The target is a bacterial nucleotidyltransferase domain-containing protein.

Target sequence: MVDATVMSAIRAYLDQVREAGIHVSRAVLFGSHARGQGGPDSDIDLVVIAPEFDPRPDRELVRRLWRVRATSDSRIEPIAAGVRQWEREDGSALLELARREGVEVG

Starting nanobody, numbered sequentially along the chain: QVQLQESGGGLVQAGGSLRLSCAASGSITSNTSYGWYRQAPGKQRELVAVIYGGRTAYADSVKGRFTISRDNAKNTVYLQMDSLRPEDTAVYYCNAGDVYTAADPYWGQGTQVTVSS

Modelled complex:
Amino acid sequence: MVDATVMSAIRAYLDQVREAGIHVSRAVLFGSHARGQGGPDSDIDLVVIAPEFDPRPDRELVRRLWRVRATSDSRIEPIAAGVRQWEREDGSALLELARREGVEVG
Amino acid sequence: QVQLQESGGGLVQAGGSLRLSCAASGSITSNTSYGWYRQAPGKQRELVAVIYGGRTAYADSVKGRFTISRDNAKNTVYLQMDSLRPEDTAVYYCNAGDVYTAADPYWGQGTQVTVSS
């Protein structure tokens, strides 16, 4: 069960990412918080899925995700993924982990 | 560009141990993530373990028996496999990607692990 305060932090982060011009379609929490094993200092591993990241995100878009993190919740470790990239199996171990154990968040 | 070379496979009896190595070279950074996959004959390739940003995760079938680790000085990733079972028999592949993006991963050629009963 994912802690409600972690979910609130993620939603606030995603709102700020959207305000920064990235059209987030989905986000997937994975790692210790998704398994219900996260502590207050545990990283929040988050796949951020948006069409702007297809076929791959440029450095400015990735930098934007990290800048928003700095003014939101510094535990968040965002991973940029394209919409089409998320929908196909491409051999990425991090995306595969997120697909297998992740919790979709809004 | 990243090049990966697996080693350490072989034949081992059930209950035994092996350590796989994956030597990485090329465009390696601290943001490189590594995965171990395996593929048994006639089956789909499956994720076994991943190491990213100082964290690890494992497939349920290997938790408590396998350990992924990384030696940054040698650019080498290891898979310590203990309490091996015949169903662990497969070709094991090392895979590398970037933690910031899910860009196309690099694959090694694979190393055979055979566990006899």
């Amino acid at each position: 069960m994912v802690d409600a305060t972690v979910m609130s932090a993620i939603r606030a982060y995603l709102d700020q990412v959207r305000e920064a011009g990235i059209h987030v379609s989905r986000a997937v929490l994975f790692g210790s918080h998704a398994r219900g094993q996260g502590g207050p200092d545990s990283d929040i591993d988050l796949v951020v899925i948006a069409p702007e990241f297809d076929p791959r995100p440029d450095r400015e878009l990735v930098r934007r995700l990290w800048r928003v993190r700095a003014t939101s919740d510094s535990r968040i470790e965002p991973i940029a993924a394209g919409v089409r990239q998320w929908e196909r199996e491409d051999g990425s171990a991090l995306l595969e982990l997120a697909r297998r154990e992740g919790v979709e968040v809004g | 560009q990243v090049q990966l070379q697996e080693s350490g496979g072989g034949l081992v009896q059930a209950g035994g141990s092996l350590r796989l190595s994956c030597a990485a070279s090329g465009s390696i950074t601290s943001n490189t993530s590594y995965g171990w996959y395996r593929q048994a004959p006639g089956k789909q390739r499956e994720l076994v373990a991943v190491i990213y940003g100082g964290r690890t995760a494992y497939a349920d079938s290997v938790k408590g028996r396998f350990t992924i680790s990384r030696d940054n000085a040698k650019n080498t990733v290891y898979l310590q496999m203990d309490s091996l079972r015949p169903e662990d028999t497969a070709v094991y592949y090392c895979n590398a990607g970037d933690v910031y993006t899910a860009a196309d991963p690099y694959w090694g050629q694979g190393t055979q692990v055979t566990v006899s009963s």

Every structure and every effect on binding described here is a computed prediction, not a measurement.

Q: Y100, in the binder's CDR3, rests against target W66 and makes a backbone hydrogen bond with target A80. What does Y100→P do?

A: It is predicted to be harmful. Proline only grazes target V62 and A80, and the W66 contact and hydrogen bond disappear. With no backbone NH and little reach, proline is probably ill suited to pairing with this target strand.

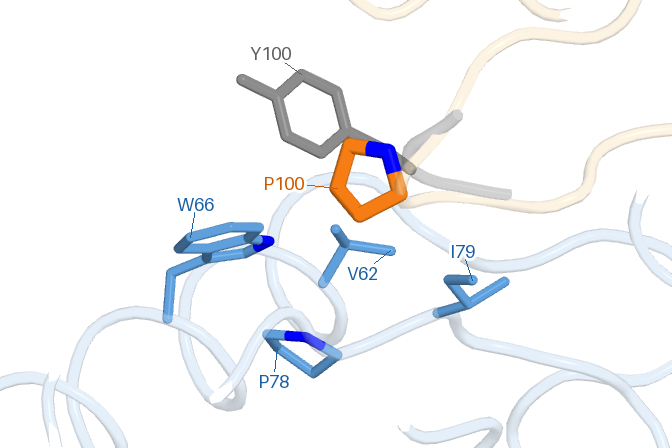
Y100→P near target V62, W66, P78 and I79, with the old side chain gray, the new one orange and target residues blue. Here and below, any dashes link polar atoms that lie close in one sampled model; only those that persist from model to model count as bonds in the text.

Q: In CDR2, R55 forms salt bridges with target D43 and D45, while A59 brushes target R100. How does R55→H/A59→D fare?

A: The pair is predicted to be deleterious. D59 gains a salt bridge with target R100, but H55 hardly reaches the two aspartates. The trade may be a poor one, though the two effects cannot be separated.

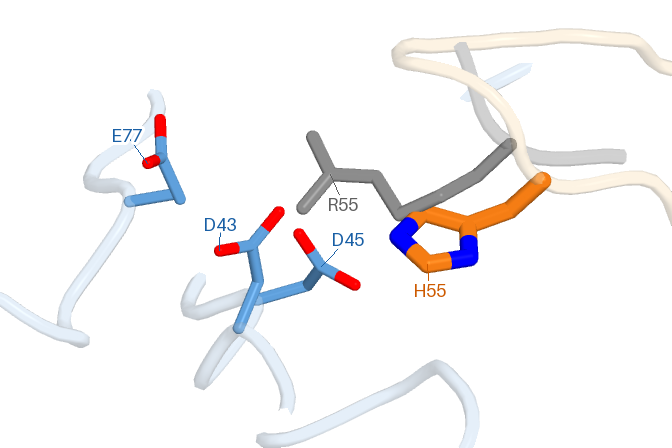
R55→H beside target D43, D45 and E77.

Q: What if R55, with its two salt bridges, is changed alone, by R55→Q?

A: This is predicted to be neutral and is not kept. Glutamine hydrogen bonds to target D45, so an uncharged polar group that reaches this acidic patch appears sufficient.

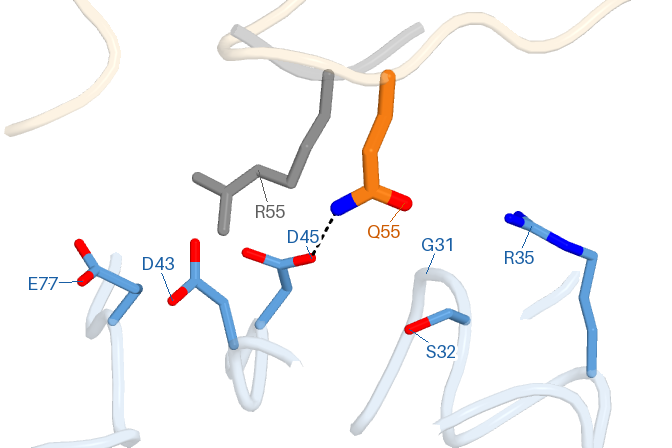
R55→Q with target G31, S32, R35, D43, D45 and E77.

Q: CDR2's Y52 lies against target F30, L94 and L97 and hydrogen bonds to D45. What comes of Y52→W?

A: The mutation is predicted to be helpful and enters the parent sequence. Tryptophan keeps all those contacts and also packs against D45. Its larger ring probably fills the hydrophobic site better while still supplying a hydrogen bond donor.

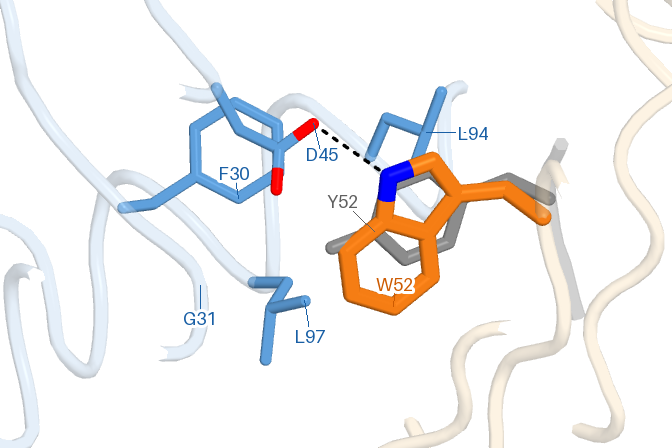
Y52→W among target F30, G31, D45, L94 and L97.

Q: R55 pairs with target D43 and D45, and CDR3's V99 touches target L94. What about R55→V/V99→P?

A: Together they are predicted to be very harmful. V55 contacts target G31 and L97 in place of the aspartates, and P99 still meets L94. The binder shifts, and its framework loses contacts with target G91, A93 and L97. Lost polar pairing, a constrained CDR3 backbone or both could be responsible.

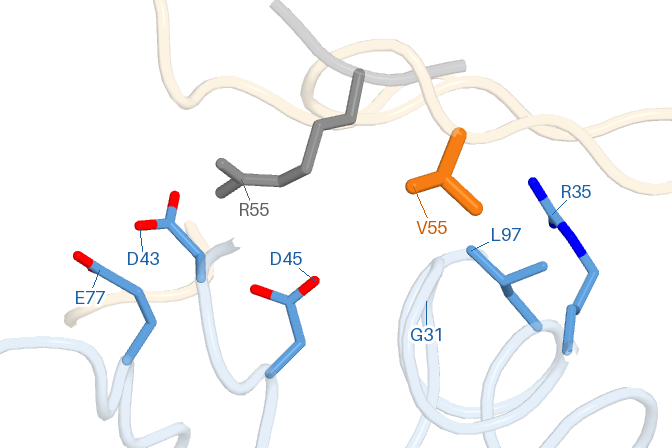
R55→V with target G31, R35, D43, D45, E77 and L97.

Q: Binder A59 only skims target R100. Does A59→S matter?

A: It is predicted to be harmless, and the parent sequence stands. Serine makes equally little contact, as befits a position at the edge of the interface.

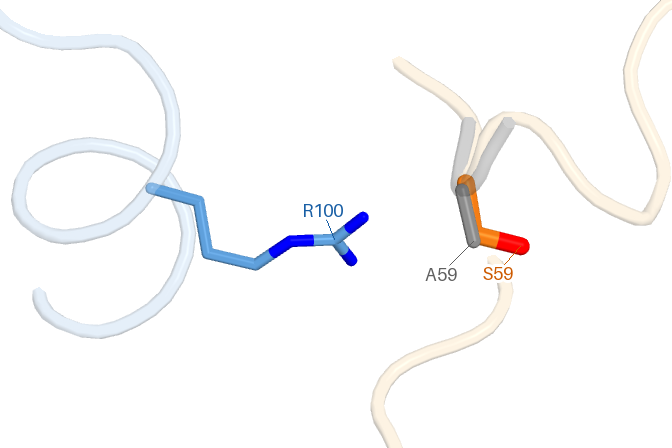
A59→S near target R100.

Q: Y100 contacts target W66 and A80. Its CDR3 neighbor A102 touches target L95 and uses its backbone to hydrogen bond with A80 and Q85. What follows from Y100→R/A102→K?

A: The prediction is that this is deleterious. Arginine still lies against W66, but lysine merely grazes target R56 and P57, and both backbone bonds to A80 vanish. A long, charged side chain may not fit where alanine sat, although this round alone cannot assign blame.

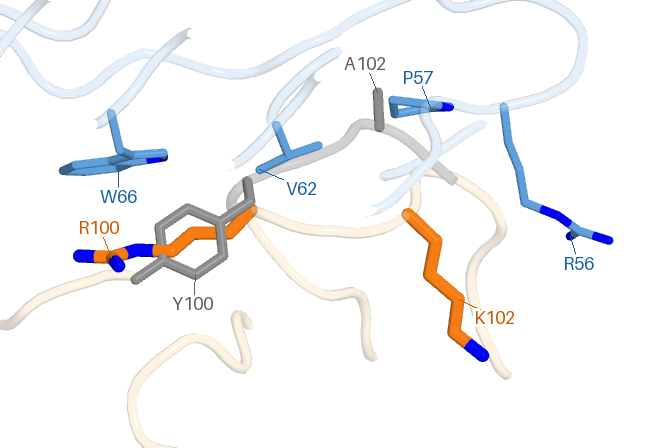
Y100→R/A102→K near target R56, P57, V62 and W66, with the old binder superimposed on the new pose.

Q: W52 sits among target F30, D45, L94 and L97, and CDR3's N95 hydrogen bonds to the backbone of target G91. How does W52→R/N95→S turn out?

A: It is predicted to be strongly deleterious. R52 forms salt bridges with target D45 and E77 but gives up F30 and L97. S95 loses the G91 bond, and Y100 loses its bond to A80. Charge pairing does not seem to repay these combined losses.

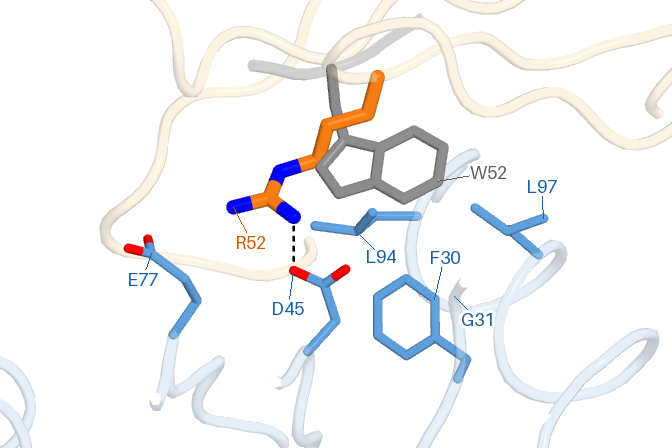
W52→R among target F30, G31, D45, E77, L94 and L97.

Q: Binder R55 still bridges target D43 and D45. What is the effect of R55→K?

A: Lysine is predicted to be beneficial and joins W52 in the parent sequence. It makes the same salt bridges and the same packing against D43, so the contacts do not explain the gain.

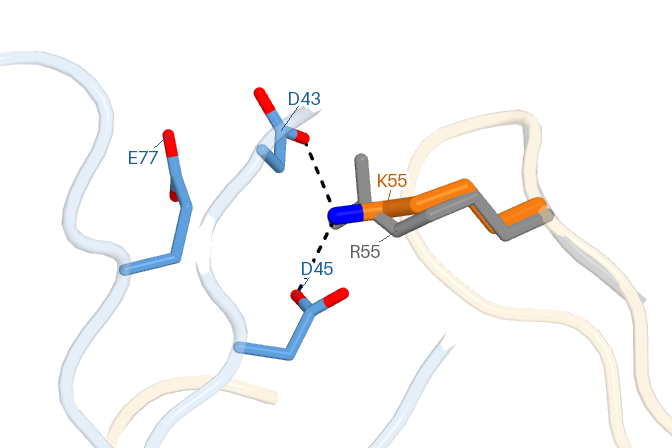
R55→K beside target D43, D45 and E77.

Q: G35 in CDR1 scarcely meets target A93, and Y100 engages target W66 and A80. What does G35→F/Y100→I bring?

A: A very harmful change is predicted. F35 presses against target A93 and L94, while binder S33 and V50 lose their hold on that helix. I100 reaches target V62 but loses W66 and the A80 bond. The phenylalanine may crowd its neighbors, but either mutation could be the cause.

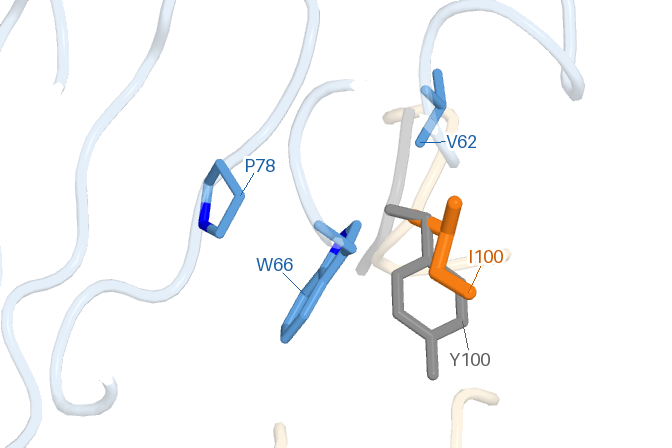
Y100→I near target V62, W66 and P78.

Q: CDR2's V50 covers target A93 and L97, and V99 touches target L94. What happens with V50→L/V99→F?

A: The combination is predicted to be harmful. L50 adds L94, and F99 finds no new partner. Binder L47 loses target L97, and A102 loses its bond to target A80. Extra bulk around the helix may disturb a fit that is already close.

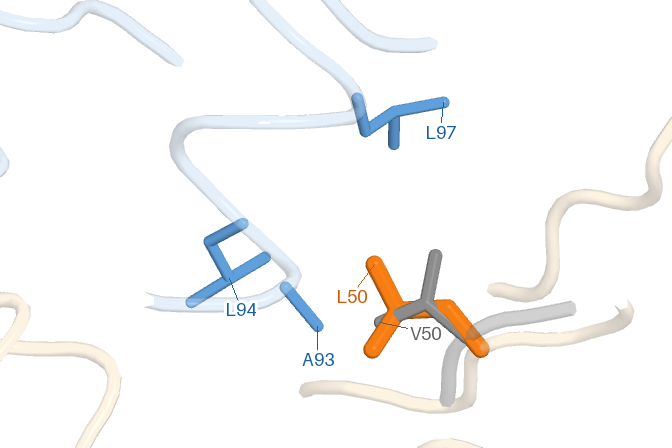
V50→L against target A93, L94 and L97.

Q: Y100 has its ring on target W66 and its backbone bonded to A80. What does Y100→R do by itself?

A: It is predicted to be neutral, so tyrosine stays. Arginine preserves both interactions and adds target V62, suggesting that a long side chain can stand in for the ring. This points to A102→K as the likelier problem in round 7, though the parent sequence then differed at position 55.

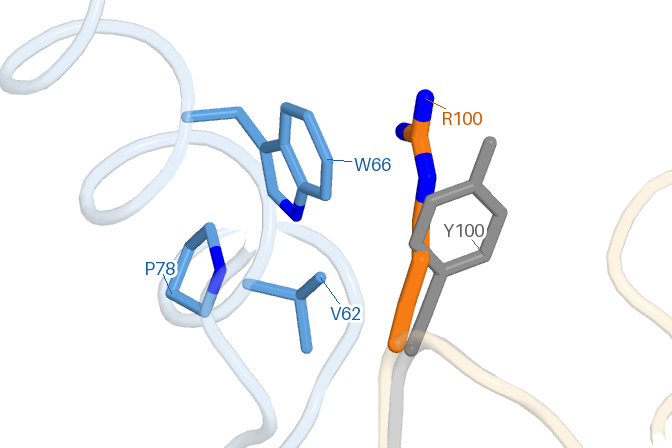
Y100→R near target V62, W66 and P78.

Q: W52 now contacts target F30, G31, D45, L94 and L97. What is the result of W52→L?

A: This is predicted to be severely deleterious, and no reliable bound arrangement emerges. Leucine lacks both the broad ring and a donor for D45, so hydrophobicity alone is probably not enough here.

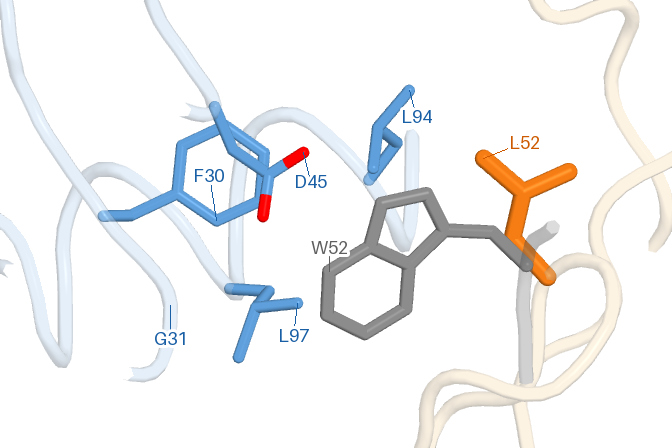
W52→L with target F30, G31, D45, L94 and L97.

Q: CDR3's D104 lies close to another negative charge, target D90. How does D104→N fare?

A: It is predicted to be harmless and is not adopted. Asparagine removes the like-charge pairing and just brushes target R56, so the repulsion presumably costs little.

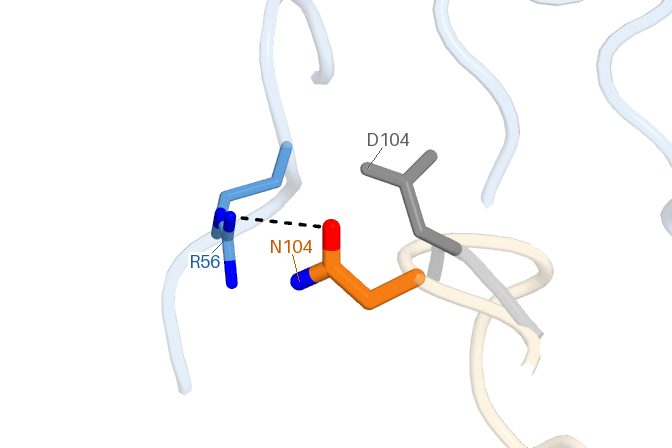
D104→N near target R56.

Q: Binder G35 makes only faint contact with target A93. What about G35→S?

A: The predicted effect is neutral, and glycine remains. Serine touches A93 just as lightly. Binder S33, Y37 and L47 each lose a contact nearby, apparently at little cost.

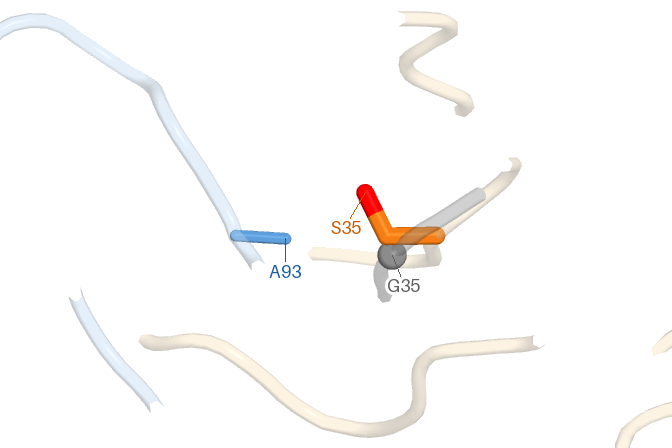
G35→S beside target A93.

Q: Y100 meets target W66 and A80, and P105 in CDR3 rests on target G91. What comes of Y100→R/P105→V?

A: The pair is predicted to be beneficial, and both mutations pass into the parent sequence. R100 makes the contacts seen in round 12, while V105 covers target G91 and S92. Binder A103 and D104 now engage target R56. Since Y100→R alone was neutral on the same parent, valine probably supplies the gain, alone or with arginine, perhaps by letting the loop resettle.

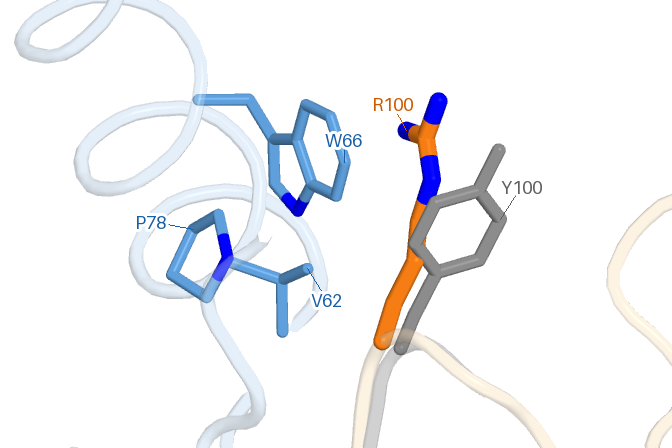
Y100→R near target V62, W66 and P78.

Q: A102 hydrogen bonds to target A80 and Q85 and touches A81 and L95, while D104 has a salt bridge with target R56. What does A102→M/D104→P do?

A: It is predicted to be harmless, leaving the parent sequence unchanged. M102 keeps Q85 and L95 but exchanges A80 and A81 for S92 and L94, and P104 leans on R56. The new contacts may offset the lost ones.

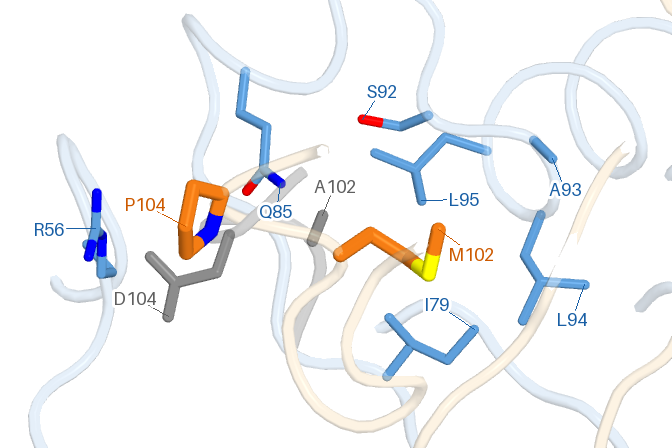
A102→M/D104→P with target R56, I79, Q85, S92, A93, L94 and L95.

Q: V99 touches target L94, and CDR3's T101 lightly brushes target P57, I79 and A80. How does V99→W/T101→Y turn out?

A: These mutations are predicted to be deleterious. W99 adds target W66, E77 and I79, and Y101 lies against P57 and V62. However, A102 loses its A80 bond and A103 leaves R56, so the two rings may push the loop out of place.

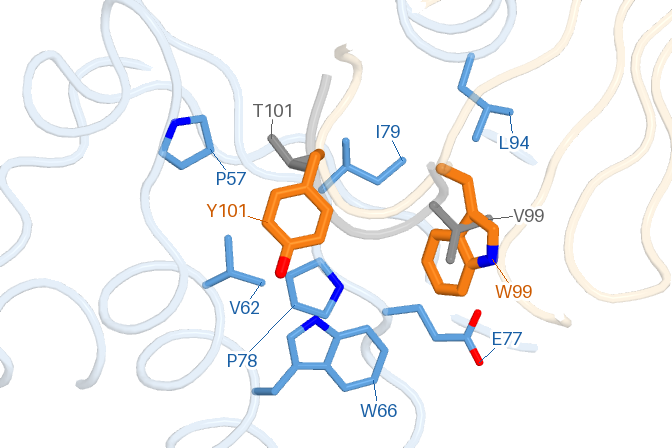
V99→W/T101→Y with target P57, V62, W66, E77, P78, I79 and L94.

Q: With D104 now paired with target R56, what is the effect of D104→N?

A: Once more it is predicted to be neutral, and it is not kept. A hydrogen bond to R56 replaces the salt bridge, so the charge seems dispensable.

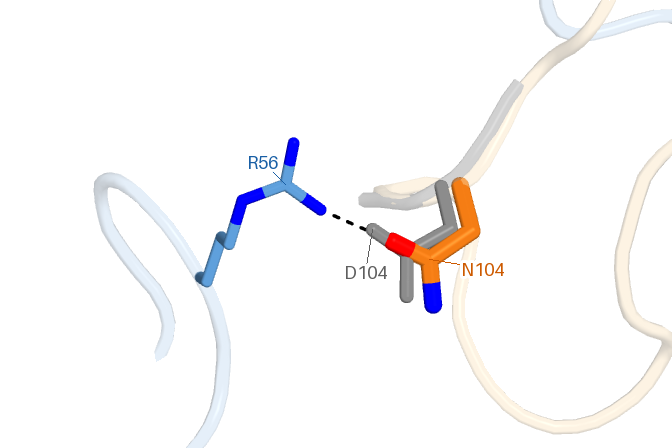
D104→N beside target R56.

The best design carries Y52→W/R55→K/Y100→R/P105→V and is predicted to be a large improvement on the start, with a confidently modelled interface.

Its sequence is: QVQLQESGGGLVQAGGSLRLSCAASGSITSNTSYGWYRQAPGKQRELVAVIWGGKTAYADSVKGRFTISRDNAKNTVYLQMDSLRPEDTAVYYCNAGDVRTAADVYWGQGTQVTVSS

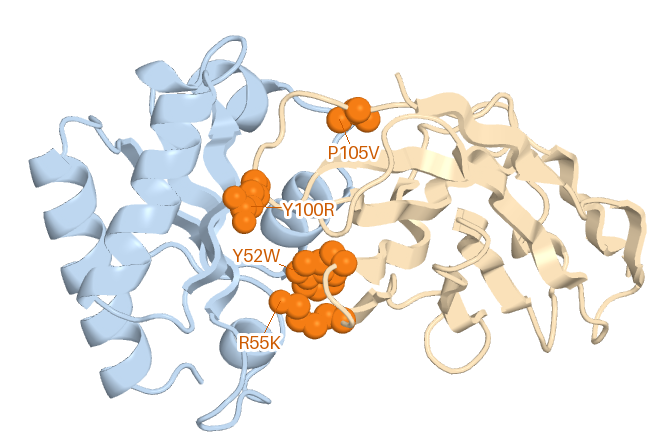
The final complex, with the target pale blue, the binder pale orange and the changed side chains as orange spheres.

For this target, the predictions favor a large aromatic hydrogen bond donor at binder position 52, with tryptophan the best tried, to cover target F30, L94 and L97 and reach D45. Position 55 suits a long polar side chain facing target D43 and D45, preferably lysine. Binder Y37, L47, V50 and A57 cradle the target helix at A93 and L97, while N95 and W107 hold target G91.

In CDR3, the predictions favor tyrosine or arginine at 100, lying on target W66 with the backbone bonded to A80, alongside alanine or methionine at 102 and valine at 105. Positions 59 and 104 tolerate modest changes. They disfavor leucine at 52 and proline at 100 and, with less certainty because these came in pairs, arginine at 52, lysine at 102, short side chains at 55 and added bulk at 35, 50, 99 or 101.